# Side-chain swaps in a nanobody against a DUF7673 protein

The target is a DUF7673 domain-containing protein from Pseudomonadota: MSLIPDHGGELEGMRRRKSESTAKGGKAFLRLLSLAEAGDSGQHHTVARFIASTYKGQDFPYDLYNLRLVDVAIGDDMLTRLDALRWAQVDLHTLVTDGDQRIRAVLTRWDI

The starting nanobody, numbered sequentially along its chain: EVQLVESGGGLVQAGGSLRLSCVASGITISDHIMAWYRQPPGNERDWVATIIEGETAYADSVKGRFTVSRDNAKNTLYLQMNSLEPEDTATYYCWDLDSGIWGQGTLVTVSS

Here is the predicted structure of the unmutated complex.
């Protein structure tokens, strides 16, 4: 049995893993974006910088120790967003209405 | 087991309207990221619309003409297509991003 690999099963398992990670990442991204759009505290500024780094990482490098500066739930969303980033299945900003414009407005709002 | 079943396709004159349905089982669609894609004859599958929680997003080619929605009581995703053009001719697919499962597709043919 184990001597004949099931490539169909492996491809199905990887497809499911990518989809689950991408979906969780999209939902996490929406929560983080909403926080950066509406929030008024230092941790919301930290979230806005995270959004910038996952949008254009070459322009906006991120200090990973910032994970210590946010509430646990926010940090969990940041980690979930990063898990989705590596799969490149969809650009997460395309999952929401006017995602590019919303991200750019967040950057302007926080002078990033 | 996740299953998605599309229906509502058919032949329609340019300028007409159709509503596509995607009945889901094995998932609760209100908890998932759901999308419509289409595959024109002889071409690749193209994104049409996405719904995630209270957010919707549309491809530029369908903005203002198509509306994605869902009926949580019927566990059904809809695509209302208005002002149809011959270029909208395609097989339309429902996609559950969370599970990575596609429906079988429903054919829409728009005649001039």
């Amino acid at each position: 049995m184990s001597l004949i690999p099931d490539h169909g099963g492996e491809l199905e398992g990887m497809r499911r893993r990518k989809s689950e990670s991408t979906a969780k990442g999209g939902k996490a991204f929406l929560r983080l974006l909403s926080l950066a759009e509406a929030g008024d505290s230092g941790q919301h500024h930290t979230v806005a910088r995270f959004i910038a780094s996952t949008y254009k990482g070459q322009d906006f490098p991120y200090d990973l120790y910032n994970l210590r500066l946010v509430d646990v739930a926010i940090g969990d969303d940041m980690l979930t967003r990063l898990d989705a980033l590596r799969w490149a299945q969809v650009d997460l900003h395309t999952l929401v209405t006017d995602g590019d414009q919303r991200i750019r407005a967040v950057l302007t709002r926080w002078d990033i | 087991e996740v299953q998605l079943v599309e229906s509502g396709g058919g032949l329609v004159q340019a300028g007409g309207s159709l509503r596509l349905s995607c009945v889901a089982s094995g998932i609760t669609i209100s908890d998932h990221i759901m999308a419509w894609y289409r595959q024109p004859p002889g071409n690749e599958r193209d994104w049409v619309a996405t719904i995630i929680e209270g957010e919707t997003a549309y491809a530029d080619s369908v903005k203002g003409r198509f509306t994605v929605s869902r009926d949580n009581a019927k566990n059904t995703l809809y695509l209302q297509m208005n002002s149809l053009e011959p270029e909208d001719t395609a097989t339309y697919y429902c996609w559950d991003l969370d599970s990575g499962i596609w429906g079988q597709g429903t054919l829409v043919t728009v005649s001039s």

Every structure and binding outcome here is a computed prediction, not a measurement.

Round 1. In the binder's CDR1 loop, Ile33 rests against target Ala23 and Lys27. Is swapping isoleucine 33 to phenylalanine expected to make a better binder? Result: No, predicted binding is about the same. The ring keeps target Ala23, trades Lys27 for Thr22, Gly26 and Leu95, and brings extra packing elsewhere, without a clear benefit. The starting design remains the parent, the best design so far.

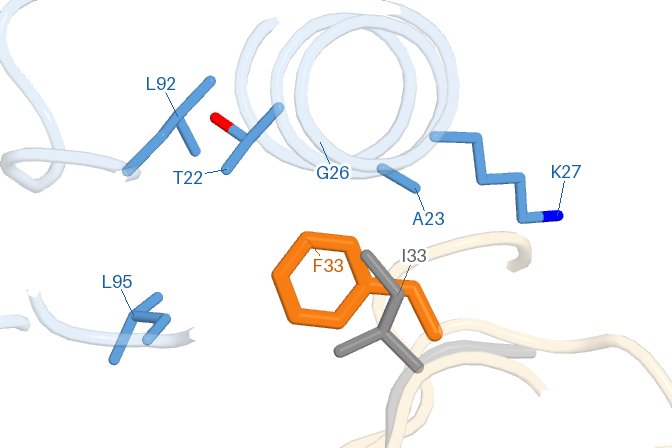
Isoleucine 33 to phenylalanine near target Thr22, Ala23 and Leu95, with the old side chain gray, the new one orange and target residues blue. The close-ups each come from a single predicted structure, whose polar contacts are dashed; a bond that most other predictions lack is treated as absent in the text.

Round 2. Binder Leu97, in CDR3, lies against Thr22 and Ala23 on a target helix. What affinity change is expected from leucine 97 to tyrosine? Result: A large predicted decrease, with no reliable bound structure. The larger, hydroxyl-bearing ring may fit poorly in this parent.

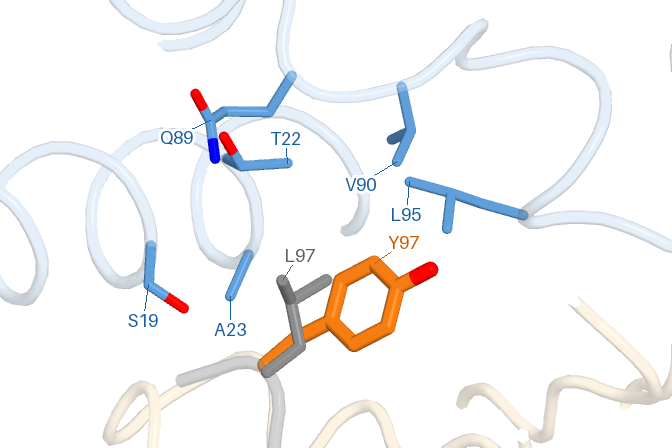
Leucine 97 to tyrosine beside target Ser19, Thr22 and Ala23.

Round 3. Binder Ala57, in CDR2, touches target Val96. Suppose we could order the alanine 57 to methionine variant: is it expected to bind better or worse than the parent? Result: Far worse, by prediction. Its placement is uncertain, but a long side chain may crowd this target loop.

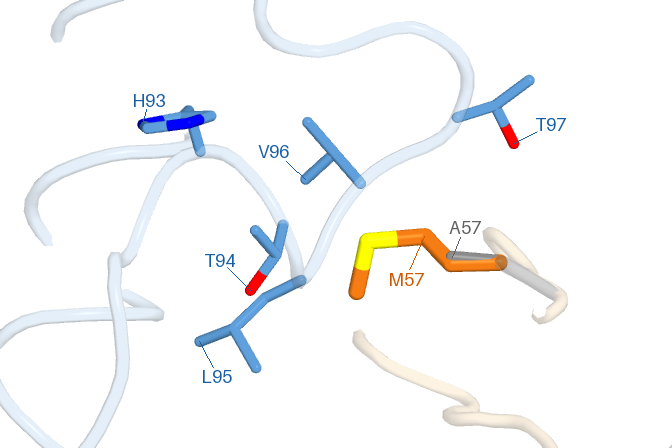
Alanine 57 to methionine, overlaid on the parent's pose, near target Leu95, Val96 and Thr97.

Round 4. Binder Gly100, in CDR3, only grazes target Arg15 and Ser19. Is weaker binding expected from glycine 100 to serine? Result: Yes, much weaker binding is predicted. No dependable complex emerges, and glycine's faint contacts do not explain the loss.

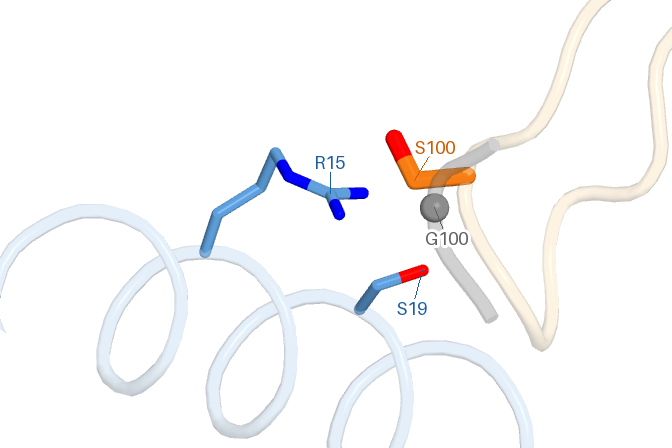
Glycine 100 to serine beside target Arg15 and Ser19.

Round 5. The parent still has Leu97 against target Thr22 and Ala23. Could leucine 97 to phenylalanine give a tighter modelled hold? Result: No, the predicted hold is far looser, with no settled pose. Tyrosine's hydroxyl was therefore probably not the whole problem in round 2; this parent seems to accommodate a ring here poorly.

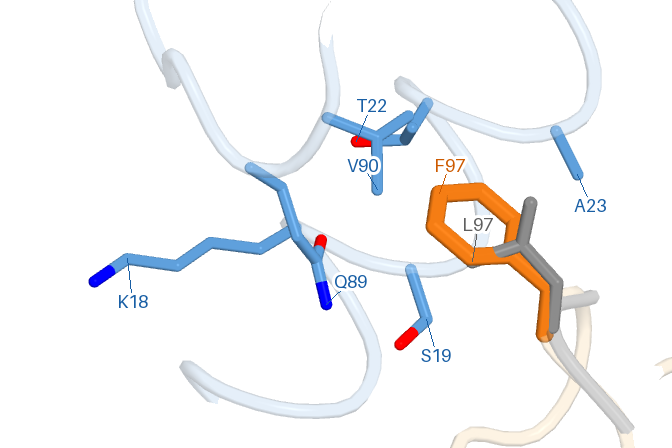
Leucine 97 to phenylalanine, overlaid on the parent's pose, near target Ser19, Thr22 and Ala23.

Round 6. In CDR3, binder Asp98 touches target Ala23 and forms a salt bridge with Lys27, while binder Ser99 brushes target Arg16 and Ser19. Is aspartate 98 to valine, together with serine 99 to leucine, favourable or unfavourable? Result: Strongly unfavourable for predicted binding, with no trustworthy structure. Losing the charge pair is a plausible cause, but the two swaps cannot be separated.

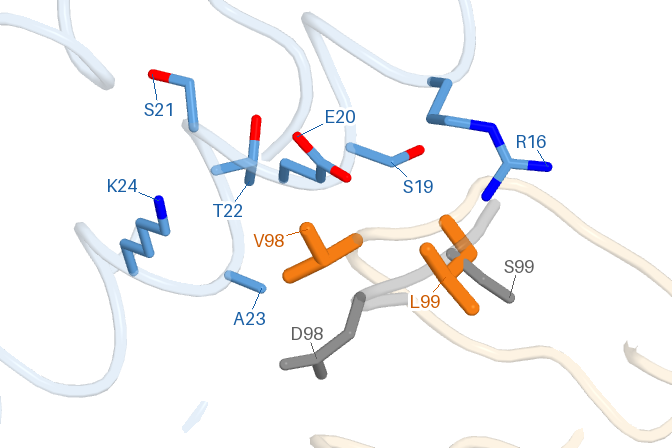
Aspartate 98 to valine and serine 99 to leucine, overlaid on the parent's pose, near target Arg16, Ser19 and Ala23.

Round 7. Binder Glu55, in CDR2, leans on target Leu30 and forms a salt bridge with Arg102. Does glutamate 55 to serine improve the binder? Result: No, it is predicted to be worse. Serine merely skims target Thr97. Binder Ile52 picks up target Leu30, but that apparently cannot replace the salt bridge.

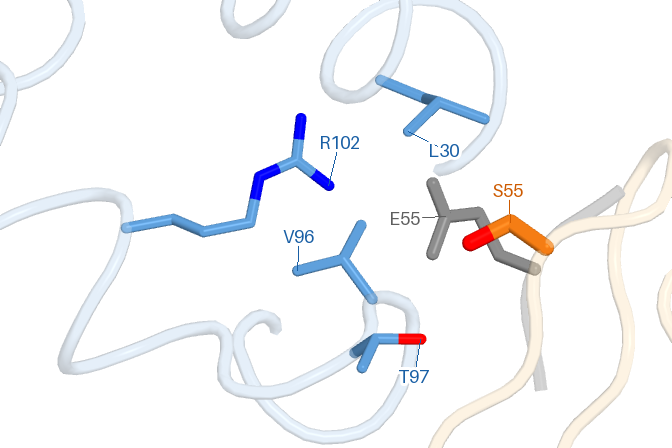
Glutamate 55 to serine near target Leu30, Thr97 and Arg102.

Round 8. Return to binder Leu97, on target Thr22 and Ala23. How does predicted affinity change with leucine 97 to alanine? Result: A steep drop is expected, and the pose is unresolved. A lone methyl group probably covers too little of the helix.

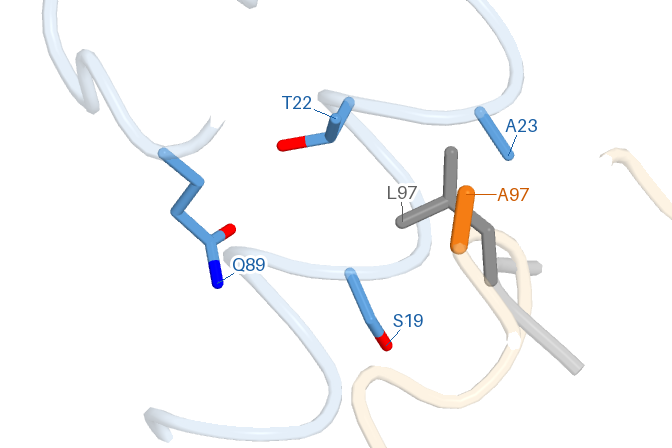
Leucine 97 to alanine beside target Ser19, Thr22 and Ala23.

Round 9. Binder Ile33 and Leu97 both touch target Ala23, and reach target Lys27 and Thr22 respectively. If we ordered isoleucine 33 to phenylalanine together with leucine 97 to phenylalanine, should we expect better or worse binding? Result: Better; predicted binding improves, and the double swap becomes the parent. Both rings cover target Thr22 and Ala23. Phe33 also reaches target Gly26 and Leu95, while Phe97 makes a backbone hydrogen bond with target Ser19. Binder Trp47 gains target Leu95, and binder Ile52 gains target Gly26 and Leu30. Alone, the first swap is neutral and the second very harmful, so Phe33 may seat the binder in a way that makes room for Phe97.

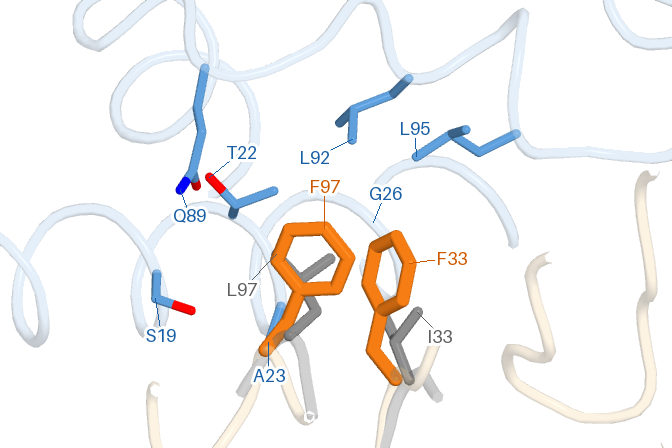
Isoleucine 33 and leucine 97, each to phenylalanine, near target Ser19, Thr22, Ala23, Gly26 and Leu95.

Round 10. Binder Ala57 now touches target Leu95 and Val96, and binder Asp98 still meets target Ala23 and Lys27. Is weaker binding predicted for alanine 57 to isoleucine plus aspartate 98 to glycine? Result: Yes, modelled binding is far weaker, with no clear placement. Crowding at 57, the lost charge at 98, or both could be responsible.

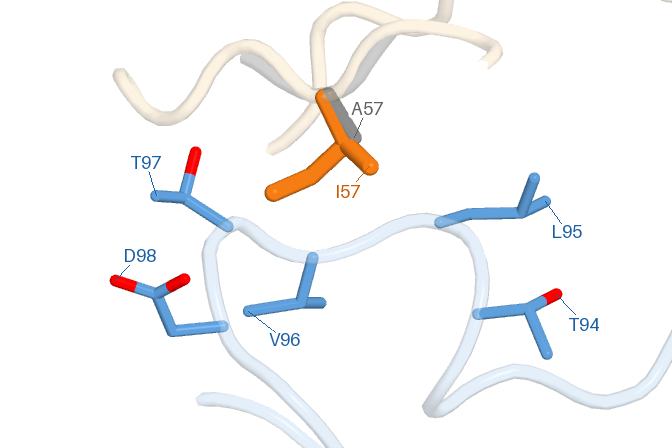
Alanine 57 to isoleucine, overlaid on the parent's pose, near target Leu95, Val96 and Thr97.

Round 11. Binder Phe97 covers target Thr22 and Ala23 and hydrogen-bonds to Ser19. Could phenylalanine 97 to serine tighten the predicted hold? Result: No, the computed hold is much looser and the pose unreliable. A small polar group presumably cannot replace the ring's packing.

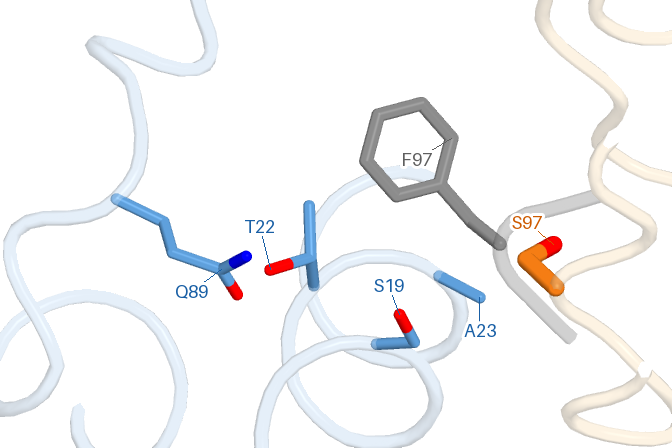
Phenylalanine 97 to serine beside target Ser19, Thr22 and Ala23.

Round 12. Binder His32, in CDR1, has only a glancing contact with target Lys27. Is histidine 32 to phenylalanine favourable or unfavourable? Result: Very unfavourable, by prediction, with no convincing complex. So slight a contact does not account for the drop.

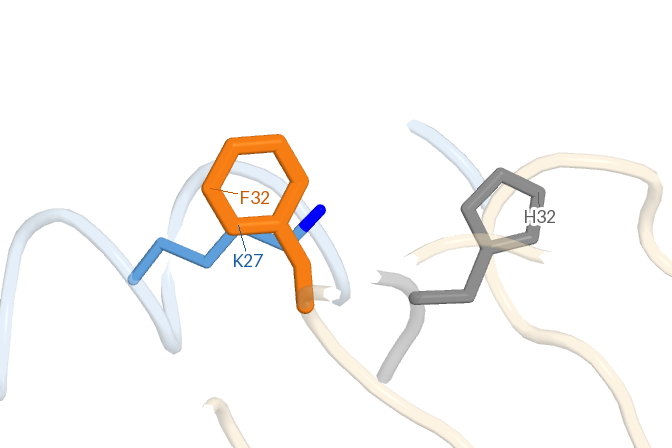
Histidine 32 to phenylalanine, overlaid on the parent's pose, near target Lys27.

Round 13. Binder Asp98 sits on target Ala23 and pairs with Lys27. Is aspartate 98 to asparagine expected to make a better binder? Result: No, a far worse one is predicted, and it cannot be placed reliably. Asparagine is similar in size but neutral, which suggests that the negative charge matters.

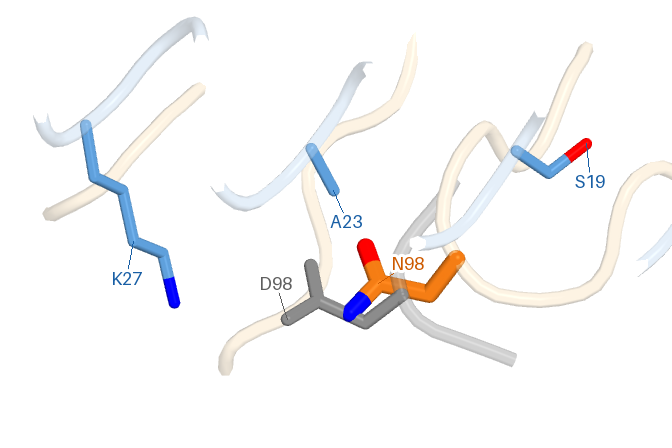
Aspartate 98 to asparagine beside target Ala23 and Lys27.

Round 14. Binder Thr50, in CDR2, contacts target Leu95. What affinity change do we expect from threonine 50 to arginine? Result: A large predicted decrease, leaving the pose in doubt. A long, charged side chain probably suits this hydrophobic contact badly.

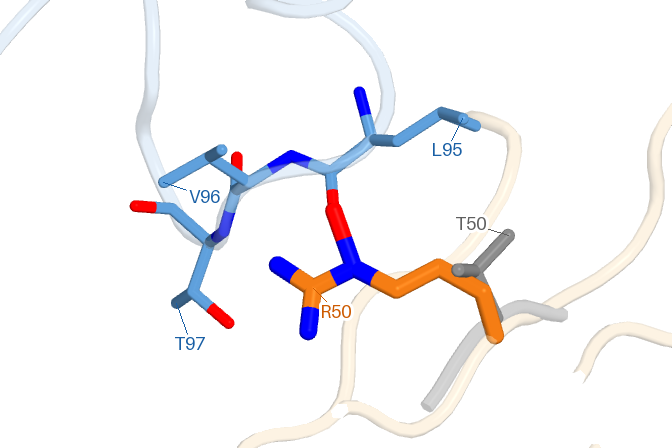
Threonine 50 to arginine near target Leu95, Val96 and Thr97.

Round 15. Binder Phe97 engages target Ser19, Thr22 and Ala23, while binder Gly100 just reaches that serine. Would a variant with phenylalanine 97 to isoleucine and glycine 100 to serine be expected to bind better or worse? Result: Much worse in the model, with no dependable structure. Either swap could be responsible: one removes the ring, and the other is harmful by itself in the starting design.

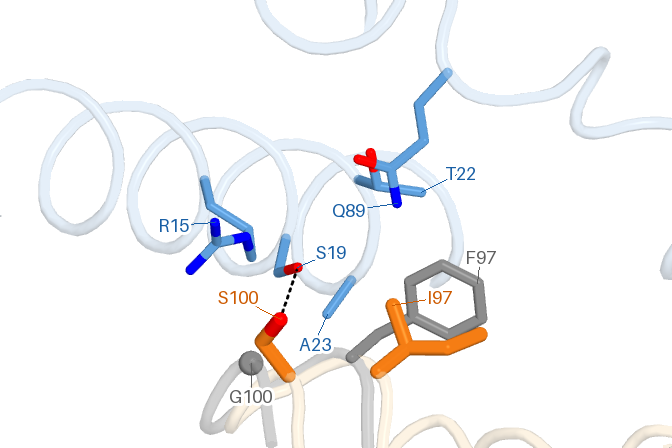
Phenylalanine 97 to isoleucine and glycine 100 to serine near target Arg15, Ser19, Thr22 and Ala23.

Round 16. Binder Gly100 still makes only faint contact with target Ser19. Is weaker binding expected from glycine 100 to alanine? Result: No, better binding is predicted, and this variant becomes the parent. Alanine rests against target Arg16. Its methyl may add packing or steady the loop without the polar hydroxyl of serine, although serine alone is tested only in a different parent.

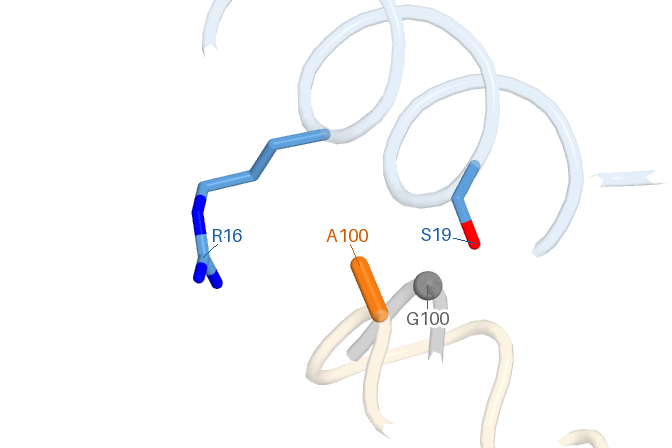
Glycine 100 to alanine beside target Arg16 and Ser19.

Round 17. Binder Phe97 now nestles among target Leu3, Ser19, Thr22 and Ala23, keeping its backbone hydrogen bond. Could phenylalanine 97 to glutamine give a tighter modelled hold? Result: No, a far looser one is predicted, with no settled placement. A flexible polar amide is probably a poor substitute for a broad nonpolar face.

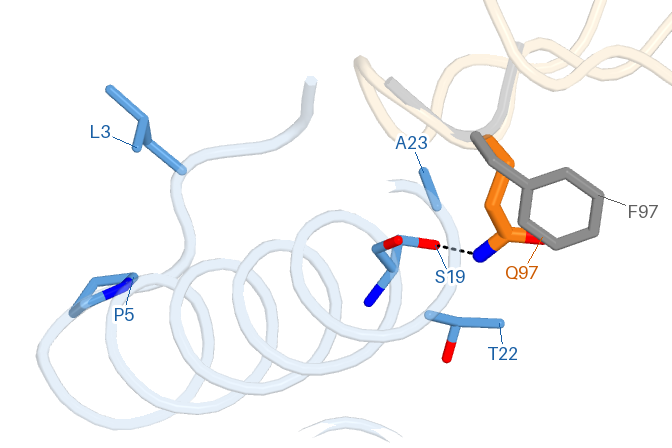
Phenylalanine 97 to glutamine near target Leu3, Ser19, Thr22 and Ala23.

Round 18. Binder Phe97 retains those contacts, and its neighbour Asp96 scarcely meets target Ser19. Is aspartate 96 to serine with phenylalanine 97 to leucine favourable or unfavourable? Result: Strongly unfavourable for computed binding, and the pose is uncertain. Undoing the two-ring combination may explain it, but the swap at 96 could also contribute.

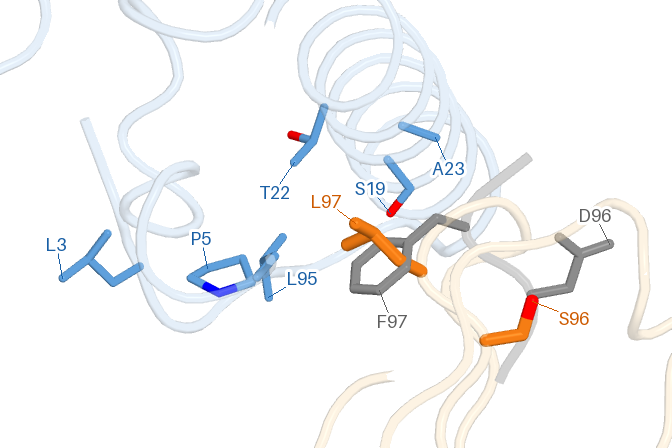
Aspartate 96 to serine and phenylalanine 97 to leucine near target Leu3, Ser19, Thr22 and Ala23.

The best design, from round 16, carries Phe33, Phe97 and Ala100. It is predicted to bind far better than the start, with moderate confidence in the modelled interface: EVQLVESGGGLVQAGGSLRLSCVASGITISDHFMAWYRQPPGNERDWVATIIEGETAYADSVKGRFTVSRDNAKNTLYLQMNSLEPEDTATYYCWDFDSAIWGQGTLVTVSS

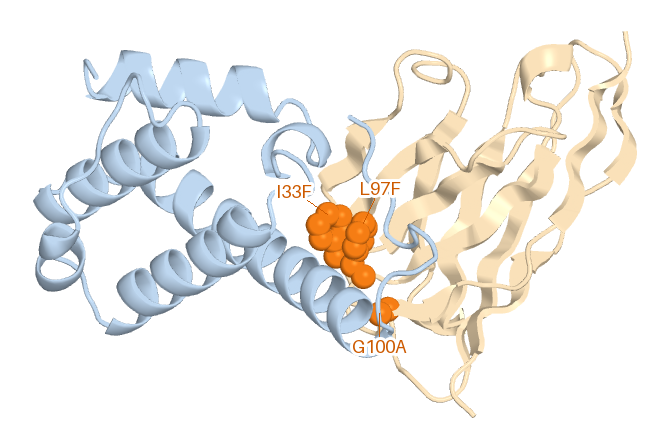
The final complex, with the target pale blue, the binder pale orange and side chains that differ from the start as orange spheres.

What, then, does this target want? The predictions favour phenylalanines at binder positions 33 and 97 together, covering target Thr22 and Ala23 and reaching Leu95 and Leu3. They favour acidic side chains at binder 55 and 98, opposite target Arg102 and Lys27, and alanine at 100 against target Arg16. Binder Trp47, Thr50 and Ala57 gather around target Leu95, while binder Ile52 covers target Gly26, Lys27 and Leu30.

The predictions argue against neutralising either acid, putting small or polar residues at 97, or adding a ring there without Phe33. They also disfavour long side chains such as arginine at 50 and methionine at 57, as well as serine at 100 and phenylalanine at 32, even though the starting residues at those last two positions hardly touch the target.